The nanobody covered a mostly helical patch on a response regulator transcription factor from Cellulomonas. Charged and polar side chains lay there beside a nonpolar stretch that ran from the end of a helix into a loop.

Target sequence: APRRAQRGGWGNLELTEREHQVLVRLRSTMTTTEIAAVLFVSTNTVKTHQRSIYRKLGVAGRRDAIRVAAERGLL

Starting nanobody sequence: QVQLVESGGGLVQPGGSLRLSCAASRSVSSSYNMGWYRQAPGKERESVASHLSDGSTDYADSVKGRFTISRDNAKNTVYLQMNSLKPEDTAVYYCTTVHVLTARFSWGQGTQVTVSS

In silico complex, binder last:
């Protein structure tokens, strides 16, 4: 089906470079403010990236995002 | 601890160019992300450009195509080439470093850029 091809083929490949940089740092003890500082963006921008990451991974929060990303070799 | 010294600010006419420099007191190559913030009178501080330790760069939308950030690791220096300057670019520009693992943050004292018609 068209949905499966889109999700199965390129969904994991659709994390942007910035989203990946946020994802990697979700494993750390850094707060959202610290991640924003490291990446030279606002805290709102980090939150927007987090929401996009969670949507793309099919998860609701930080702990599950880390677990699923590790399972998929994204970390 | 990283100490940062900015230079290269000044008064310039609209359409002109300036090159800001930021010298770090120690090696900042792979351990630090570097970048520039600016703050105009009465406005919030905003990120202008970043040069991450992995070589990637990013820019605020308002400066894309006009500003270029570069890094010279041998000199522990980051540069901001500012072309096609506009009055709205008038601000104090601050160099910053952030340690990639600890988020330890350092600011310079800032350098004034004034674009006056």
């Amino acid at each position: 089906a068209p949905r499966r091809a889109q999700r199965g083929g390129w969904g994991n490949l659709e994390l942007t470079e910035r989203e990946h940089q946020v994802l990697v740092r979700l494993r750390s003890t850094m707060t959202t403010t610290e991640i924003a500082a490291v990446l030279f963006v606002s805290t709102n921008t980090v939150k927007t990236h987090q929401r996009s990451i969670y949507r793309k991974l099919g998860v609701a929060g930080r702990r599950d995002a880390i677990r699923v990303a590790a399972e998929r070799g994204l970390l | 601890q990283v100490q940062l010294v900015e230079s290269g600010g000044g008064l310039v006419q609209p359409g002109g160019s300036l090159r800001l420099s930021c010298a770090a007191s120690r090696s900042v190559s792979s351990s630090y992300n570097m970048g520039w913030y600016r703050q105009a009178p009465g406005k919030e501080r905003e990120s202008v450009a970043s040069h991450l330790s992995d070589g990637s760069t990013d820019y605020a939308d308002s400066v894309k195509g006009r500003f270029t950030i570069s890094r010279d690791n041998a000199k522990n220096t980051v540069y901001l080439q500012m072309n096609s300057l506009k009055p709205e670019d008038t601000a104090v520009y601050y160099c910053t470093t952030v340690h990639v693992l600890t988020a330890r943050f350092s600011w310079g004292q800032g350098t004034q850029v004034t674009v006056s018609s």

The patch comprised target Glu17, Arg18, Gln21, Arg25, Glu34, Ala37, Val38 and Leu39 in helices, and Met30, Phe40 and Val41 in loops. Numbering ran sequentially along each chain, without an antibody scheme. All structures and outcomes came from computation, and none from experiment. Each mutant was built on the best binder so far, called the template. The first template had no reliably modelled position on the target.

## Mutant 1: Ser50Arg

With Ser50Arg in CDR2, the modelled complex seemed more loosely bound. Neither version could be placed with confidence, so contacts could not explain the loss. The mutation was dropped.

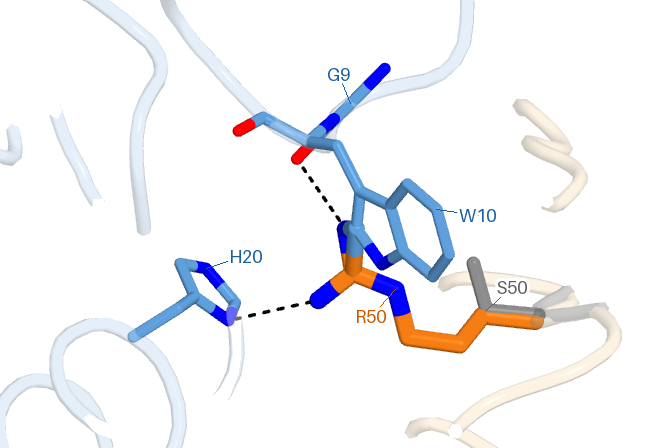
Ser50Arg near target Gly9, Trp10 and His20, with the old binder overlaid on the new pose (old side chain gray, new one orange, target residues blue). These views use one predicted model apiece and draw its polar contacts as dashes; the text counts only contacts that most of the models share.

## Mutant 2: Asp54Tyr, Asp58Glu

Compared with the template, Asp54Tyr and Asp58Glu produced looser predicted binding. One CDR2 acid became aromatic and the other grew longer, but the binder still had no settled position from which to read a cause. The template stayed.

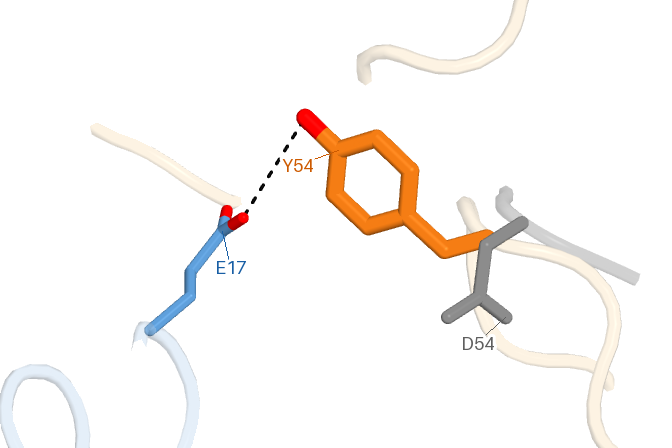
Asp54Tyr near target Glu17, with the old binder overlaid on the new pose.

## Mutant 3: Phe105Gln

In CDR3, Phe105Gln strengthened predicted binding. A defined complex now emerged, although Gln105 only grazed target Ala37. That contact hardly explained the gain, and replacing the aromatic ring with a polar amide may instead have changed how CDR3 lay. This mutant became the template.

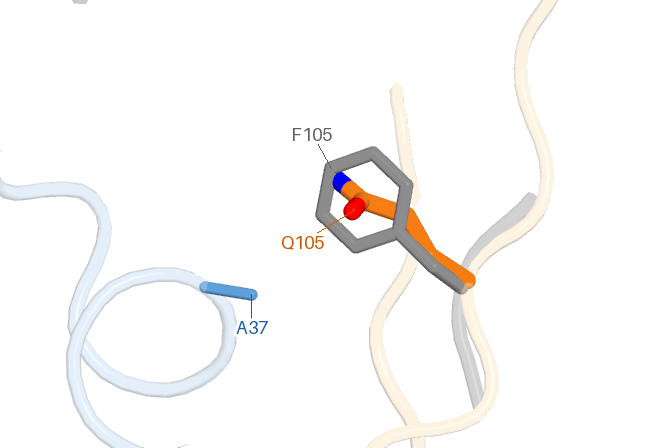
Phe105Gln near target Ala37.

## Mutant 4: Met34Ile, Ser50Gly

The computed verdict on Met34Ile and Ser50Gly was improved binding. Position 34, in CDR1, brushed target Phe40 both before and after. Ser50 had rested against that ring, whereas Gly50 scarcely reached it.

Binder Ser47 now packed against target Phe40, and binder Leu52 against target Leu39, while binder Ser56 switched its hydrogen bond from target Gln21 to Arg18. Removing the side chain at 50 plausibly let the ring settle among its neighbours, although neither mutation was tested alone. Both were kept.

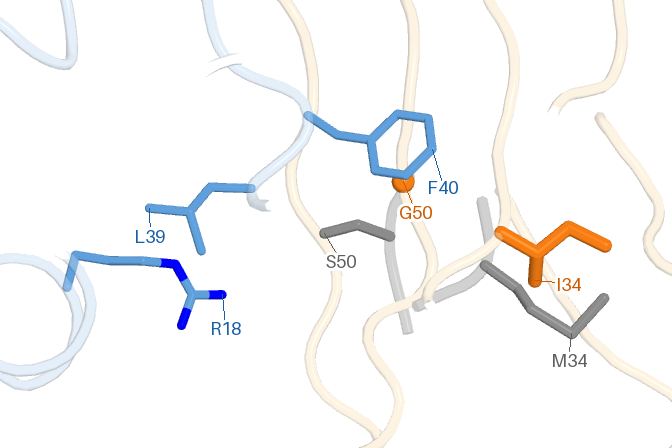
Ser50Gly and Met34Ile with target Arg18, Leu39 and Phe40.

## Mutant 5: Gly50Leu

With Gly50Leu, predicted binding deteriorated sharply versus the template. Glycine had lightly touched target Phe40, and with leucine no dependable complex remained. The branched side chain probably took up space that the ring needed, despite being hydrophobic itself. Gly50 stayed.

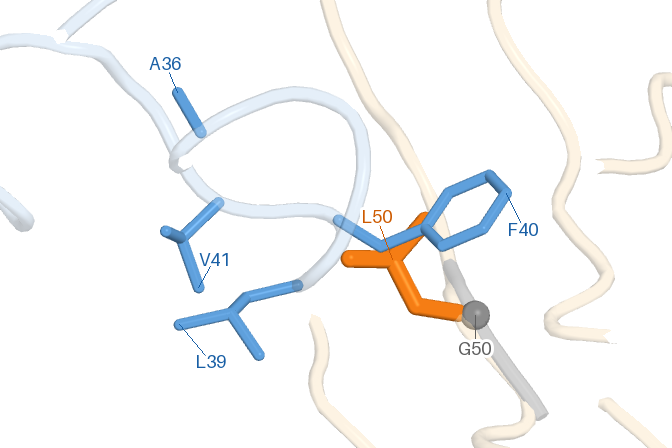
Gly50Leu overlaid on the earlier pose, with target Ala36, Leu39, Phe40 and Val41.

## Mutant 6: Gly50Ser, Leu52Phe

Gly50Ser and Leu52Phe sent predicted binding steeply downward. Gly50 had bordered target Phe40 and Leu52 had leaned on target Leu39, but the mutant's placement was uncertain. Both mutations added bulk to CDR2, which suggested crowding without showing which was responsible. Neither was kept.

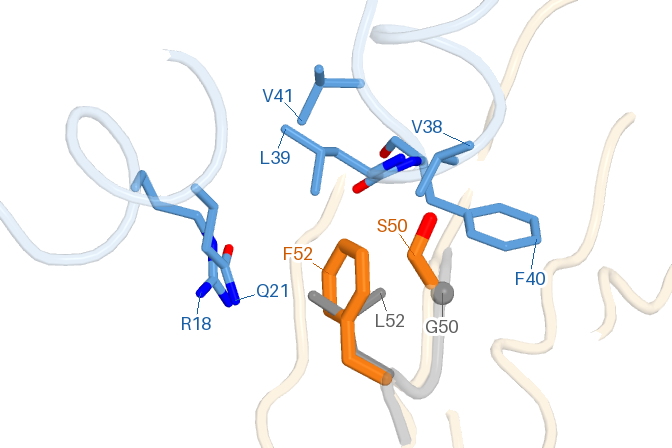
Leu52Phe and Gly50Ser overlaid on the earlier pose, near target Val38, Leu39 and Phe40.

## Mutant 7: Ala103Met

With Ala103Met in CDR3, the modelled complex seemed far more loosely bound. The alanine methyl had fitted against target Glu34, whereas the methionine version could not be reliably positioned. A long nonpolar side chain may have been too large for that spot beside an acid. Ala103 remained.

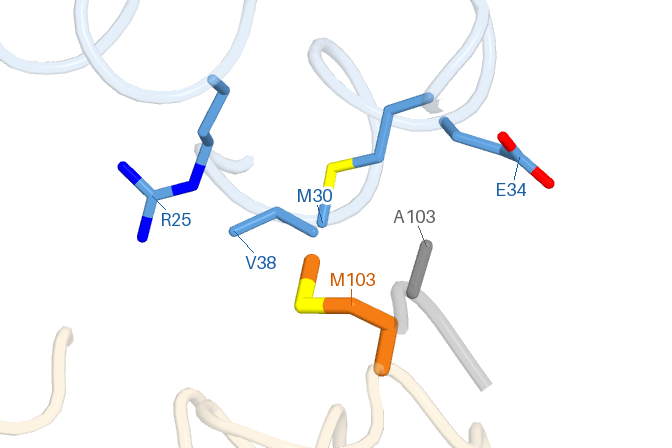
Ala103Met overlaid on the earlier pose, with target Arg25, Met30, Glu34 and Val38.

## Mutant 8: Tyr32His, Asp58Ser, Thr96Val, Leu101Val

Together, Tyr32His, Asp58Ser, Thr96Val and Leu101Val produced tighter predicted binding than the template. In CDR2, Asp58 had formed a salt bridge with target Arg18 and packed against target Val41. Ser58 instead hydrogen-bonded to target Arg18 and the Leu39 backbone, and lay against target Phe40. A small neutral hydroxyl may have suited this border between charged and nonpolar surface.

In CDR3, Val96 touched target Phe40 less than threonine had, and position 101 still skimmed target Met30. Position 32 in CDR1 made no lasting contact either way. Hydrogen bonds from binder Ser56 to target Arg18 and from the binder Val100 backbone to target Arg25 disappeared. No single mutation could be credited, and all four entered the template.

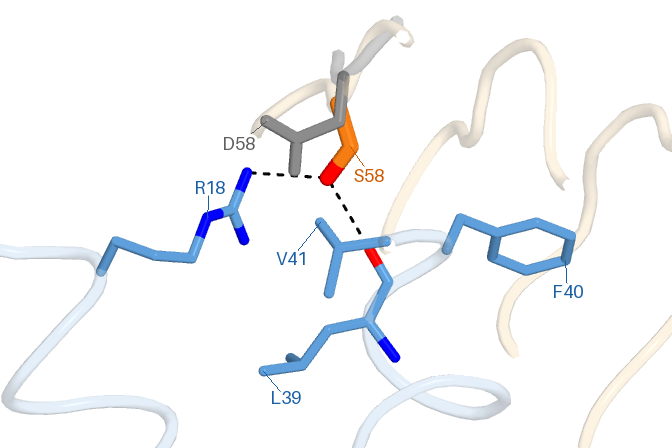
Asp58Ser with target Arg18, Leu39, Phe40 and Val41.

## Mutant 9: Gly50Ser, Val96Thr

The reversions Gly50Ser and Val96Thr weakened predicted binding. Both positions went from grazing target Phe40 to packing against it. However, binder Ser47 lost its packing with that ring, binder Leu52 left target Leu39, and binder Asp54 lost its hydrogen bond to target Gln21. Closer local contact apparently held the surrounding interface apart. The template was unchanged.

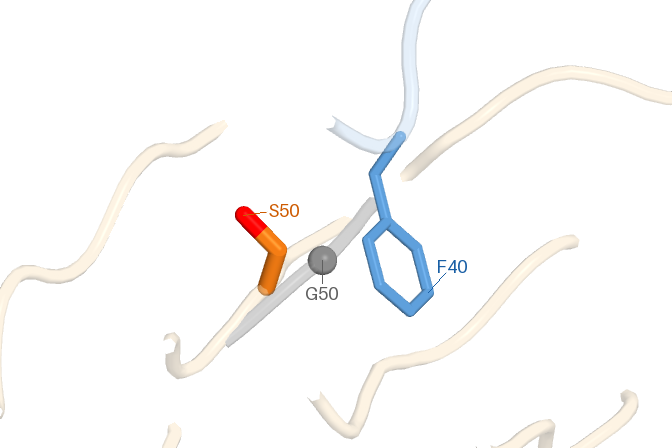
Gly50Ser beside target Phe40.

## Mutant 10: Asn33Ile, Gly35Ile, Ser58Trp, Val100Asp

For Asn33Ile, Gly35Ile, Ser58Trp and Val100Asp, the computed verdict was much worse binding. The binder sat differently on the target. In CDR1, Asn33 had hydrogen-bonded to the target Val38 backbone and packed against Phe40, whereas Ile33 met target Thr33 and Glu34. Position 35 moved from the edge of target Phe40 onto Ala37.

Trp58 traded the serine's contacts for packing against target Met30 and Val38. Position 100 exchanged faint contacts with target Arg25, Met30 and Val38 for a backbone hydrogen bond to target Thr33. The new nonpolar contacts seemed a poor substitute for the lost ones, and the set was discarded.

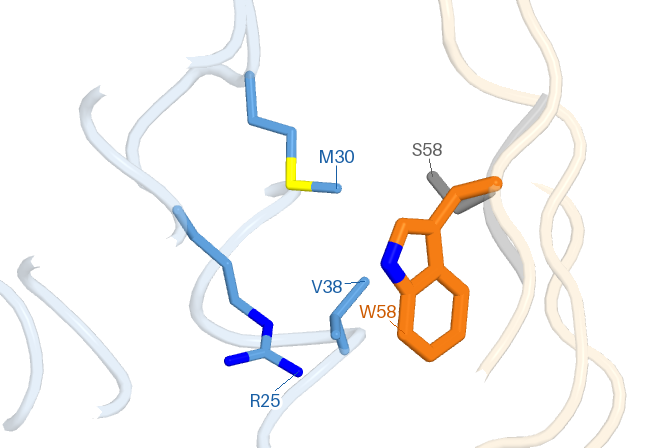
Ser58Trp near target Arg25, Met30 and Val38, with the old binder overlaid on the new pose.

## Mutant 11: Gly35Ile

With Gly35Ile alone, predicted binding deteriorated greatly versus the template. Glycine had just reached target Phe40, while isoleucine pressed against both it and target Ala37. Binder Asn33 gained a hydrogen bond to the target Ala37 backbone, and binder Ala103 gained packing with target Met30.

In exchange, binder Asn33 and Tyr37 lost their packing with target Phe40, and binder Ser47 lost its hydrogen bond to that residue's backbone. Isoleucine had probably displaced the ring from its seat. Gly35 stayed.

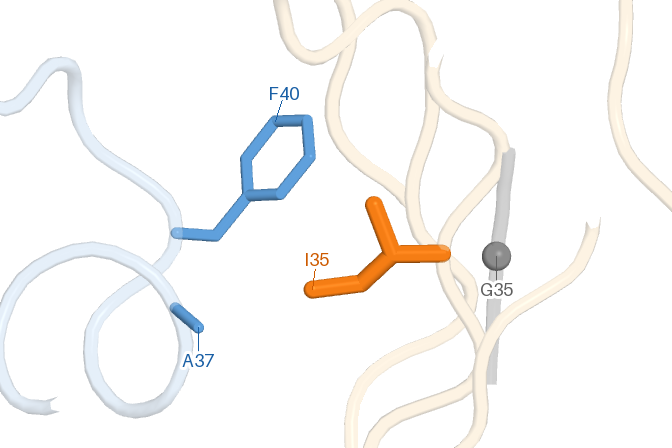
Gly35Ile near target Ala37 and Phe40, with the old binder overlaid on the new pose.

## Mutant 12: Leu52Phe

Leu52Phe by itself drove predicted binding far downward. Leucine had made an aliphatic contact with target Leu39, and phenylalanine left no trustworthy arrangement, perhaps because its rigid ring did not fit. This mutation could have been enough to account for mutant 6. Leu52 was retained.

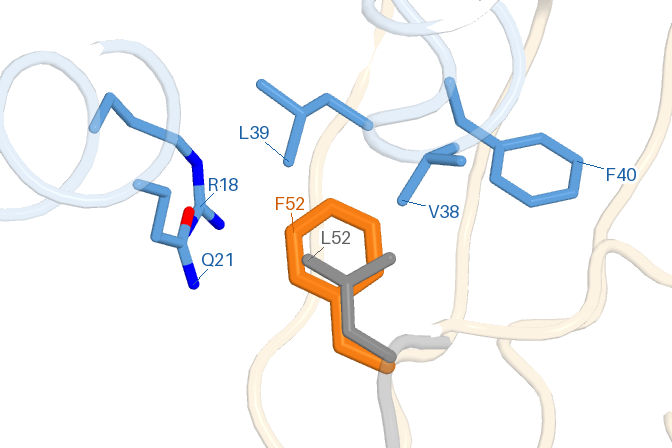
Leu52Phe with target Arg18, Gln21, Val38, Leu39 and Phe40.

## Mutant 13: Ser58Asn, Thr102Tyr

With Ser58Asn and Thr102Tyr, the modelled complex seemed about as tightly bound as before. Asn58 kept the hydrogen bond to the target Leu39 backbone, but bonded to target Gln21 instead of Arg18 and packed against target Val41 instead of Phe40. Binder Asp54 lost its bond to target Gln21.

In CDR3, Thr102 had brushed target Met30 and Glu34, and tyrosine brushed only Glu34. The exchanges appeared to balance, and the template stayed.

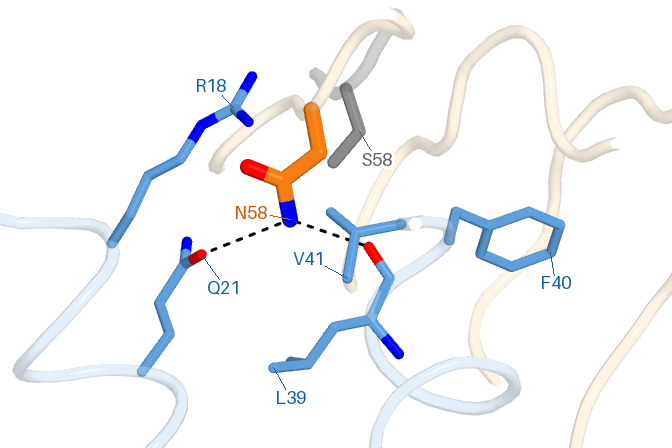
Ser58Asn with target Arg18, Gln21, Leu39, Phe40 and Val41.

## Mutant 14: Gly50Ala, Val96Thr, Val98Phe, Thr102Ser

Relative to the template, Gly50Ala, Val96Thr, Val98Phe and Thr102Ser produced far looser predicted binding. No reliable placement survived. Val98 in CDR3 had nestled against target Ala37, Val38 and Phe40, while Gly50 and Val96 had only grazed that ring and Thr102 had skimmed target Met30 and Glu34. Added bulk at 98 or 50 was a plausible cause, but neither mutation was isolated. All were dropped.

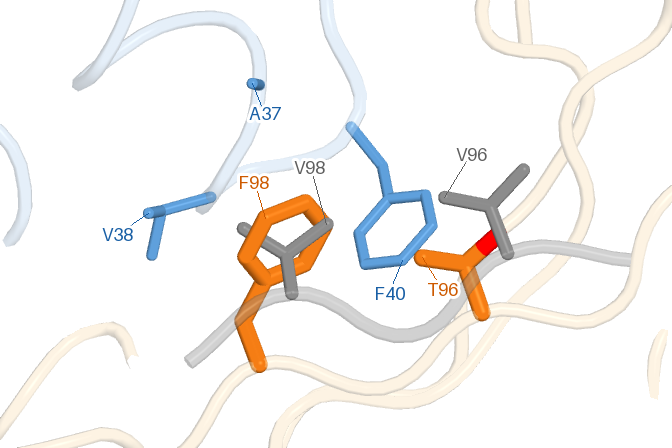
Val98Phe and Val96Thr with target Ala37, Val38 and Phe40.

## Mutant 15: His32Tyr, Asn33Ala, Gly50Ser, Ser58Asn

Across CDR1 and CDR2, His32Tyr, Asn33Ala, Gly50Ser and Ser58Asn greatly weakened predicted binding. Position 32 still had no stable contact. Ala33 kept packing against target Phe40 but lost the hydrogen bond to the target Val38 backbone, and Ser50 pressed on the ring more than glycine had.

Asn58 merely packed against target Arg18, without the serine's hydrogen bonds. Bonds from binder Asp54 to target Gln21 and from the binder Thr57 backbone to target Arg18 also vanished. This broad loss of polar contacts likely contributed, and the template was retained.

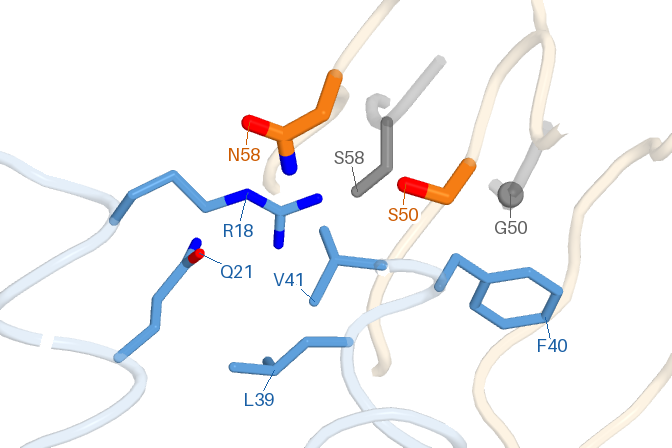
Ser58Asn and Gly50Ser with target Arg18, Gln21, Leu39, Phe40 and Val41.

## Mutant 16: Thr57Glu

With Thr57Glu in CDR2, predicted binding held roughly steady versus the template. Both residues hydrogen-bonded to target Arg18 through their backbone, which probably explained why the side chain mattered little. The added acid formed no salt bridge, and Thr57 stayed.

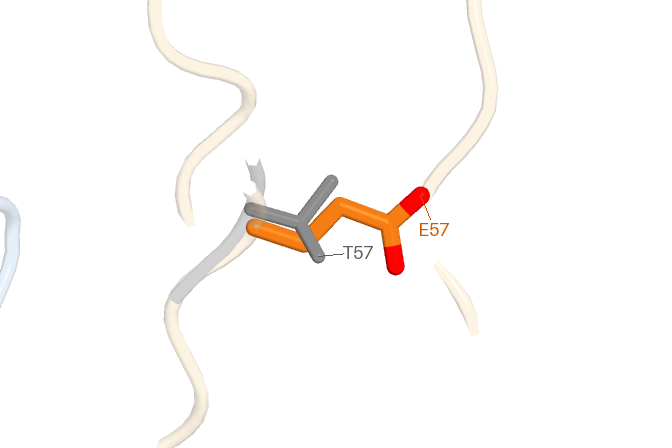
Thr57Glu, with no target residue close enough to be drawn.

## The final design and what the target favored

Mutant 8 was the best design, with far better predicted binding than the start and a moderately confident interface model. It carried Tyr32His, Met34Ile, Ser50Gly, Asp58Ser, Thr96Val, Leu101Val and Phe105Gln.

Final nanobody sequence: QVQLVESGGGLVQPGGSLRLSCAASRSVSSSHNIGWYRQAPGKERESVAGHLSDGSTSYADSVKGRFTISRDNAKNTVYLQMNSLKPEDTAVYYCVTVHVVTARQSWGQGTQVTVSS

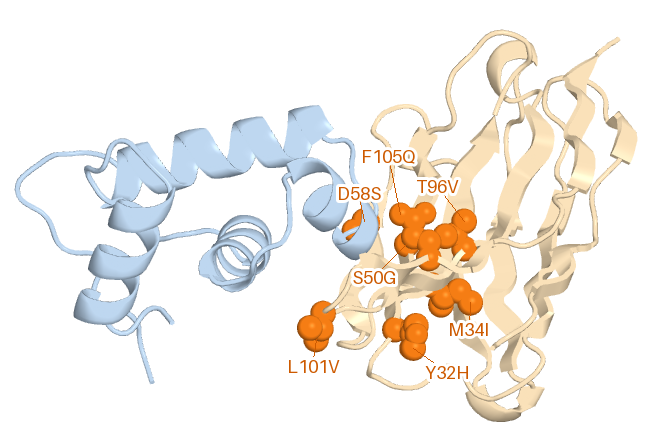
The whole final complex, with the target pale blue, the binder pale orange and side chains that differ from the start as orange spheres.

The predictions favored a binder that left room for target Phe40. Binder Asn33, Ser58 and Val98, with framework Tyr37 and Ser47, surrounded the ring, while glycines at 35 and 50 appeared to keep its seat open. Modest aliphatic side chains suited the nearby surface: Leu52 against target Leu39, Val98 against target Ala37 and Val38, and Ala103 against target Glu34. At binder position 105, glutamine was favored over phenylalanine.

Small polar side chains at binder positions 33, 47 and 58 held the target backbone from Val38 to Phe40. Binder Ser58 and the Thr57 backbone engaged target Arg18, and binder Asp54 bonded to target Gln21, though it sat near the like charge of target Glu17. The predictions argued against enlarging binder positions 35, 50, 52 or 103 and, less certainly because the mutations came in groups, against adding bulk at 98 or giving up the hydrogen bonds at 33 and 58.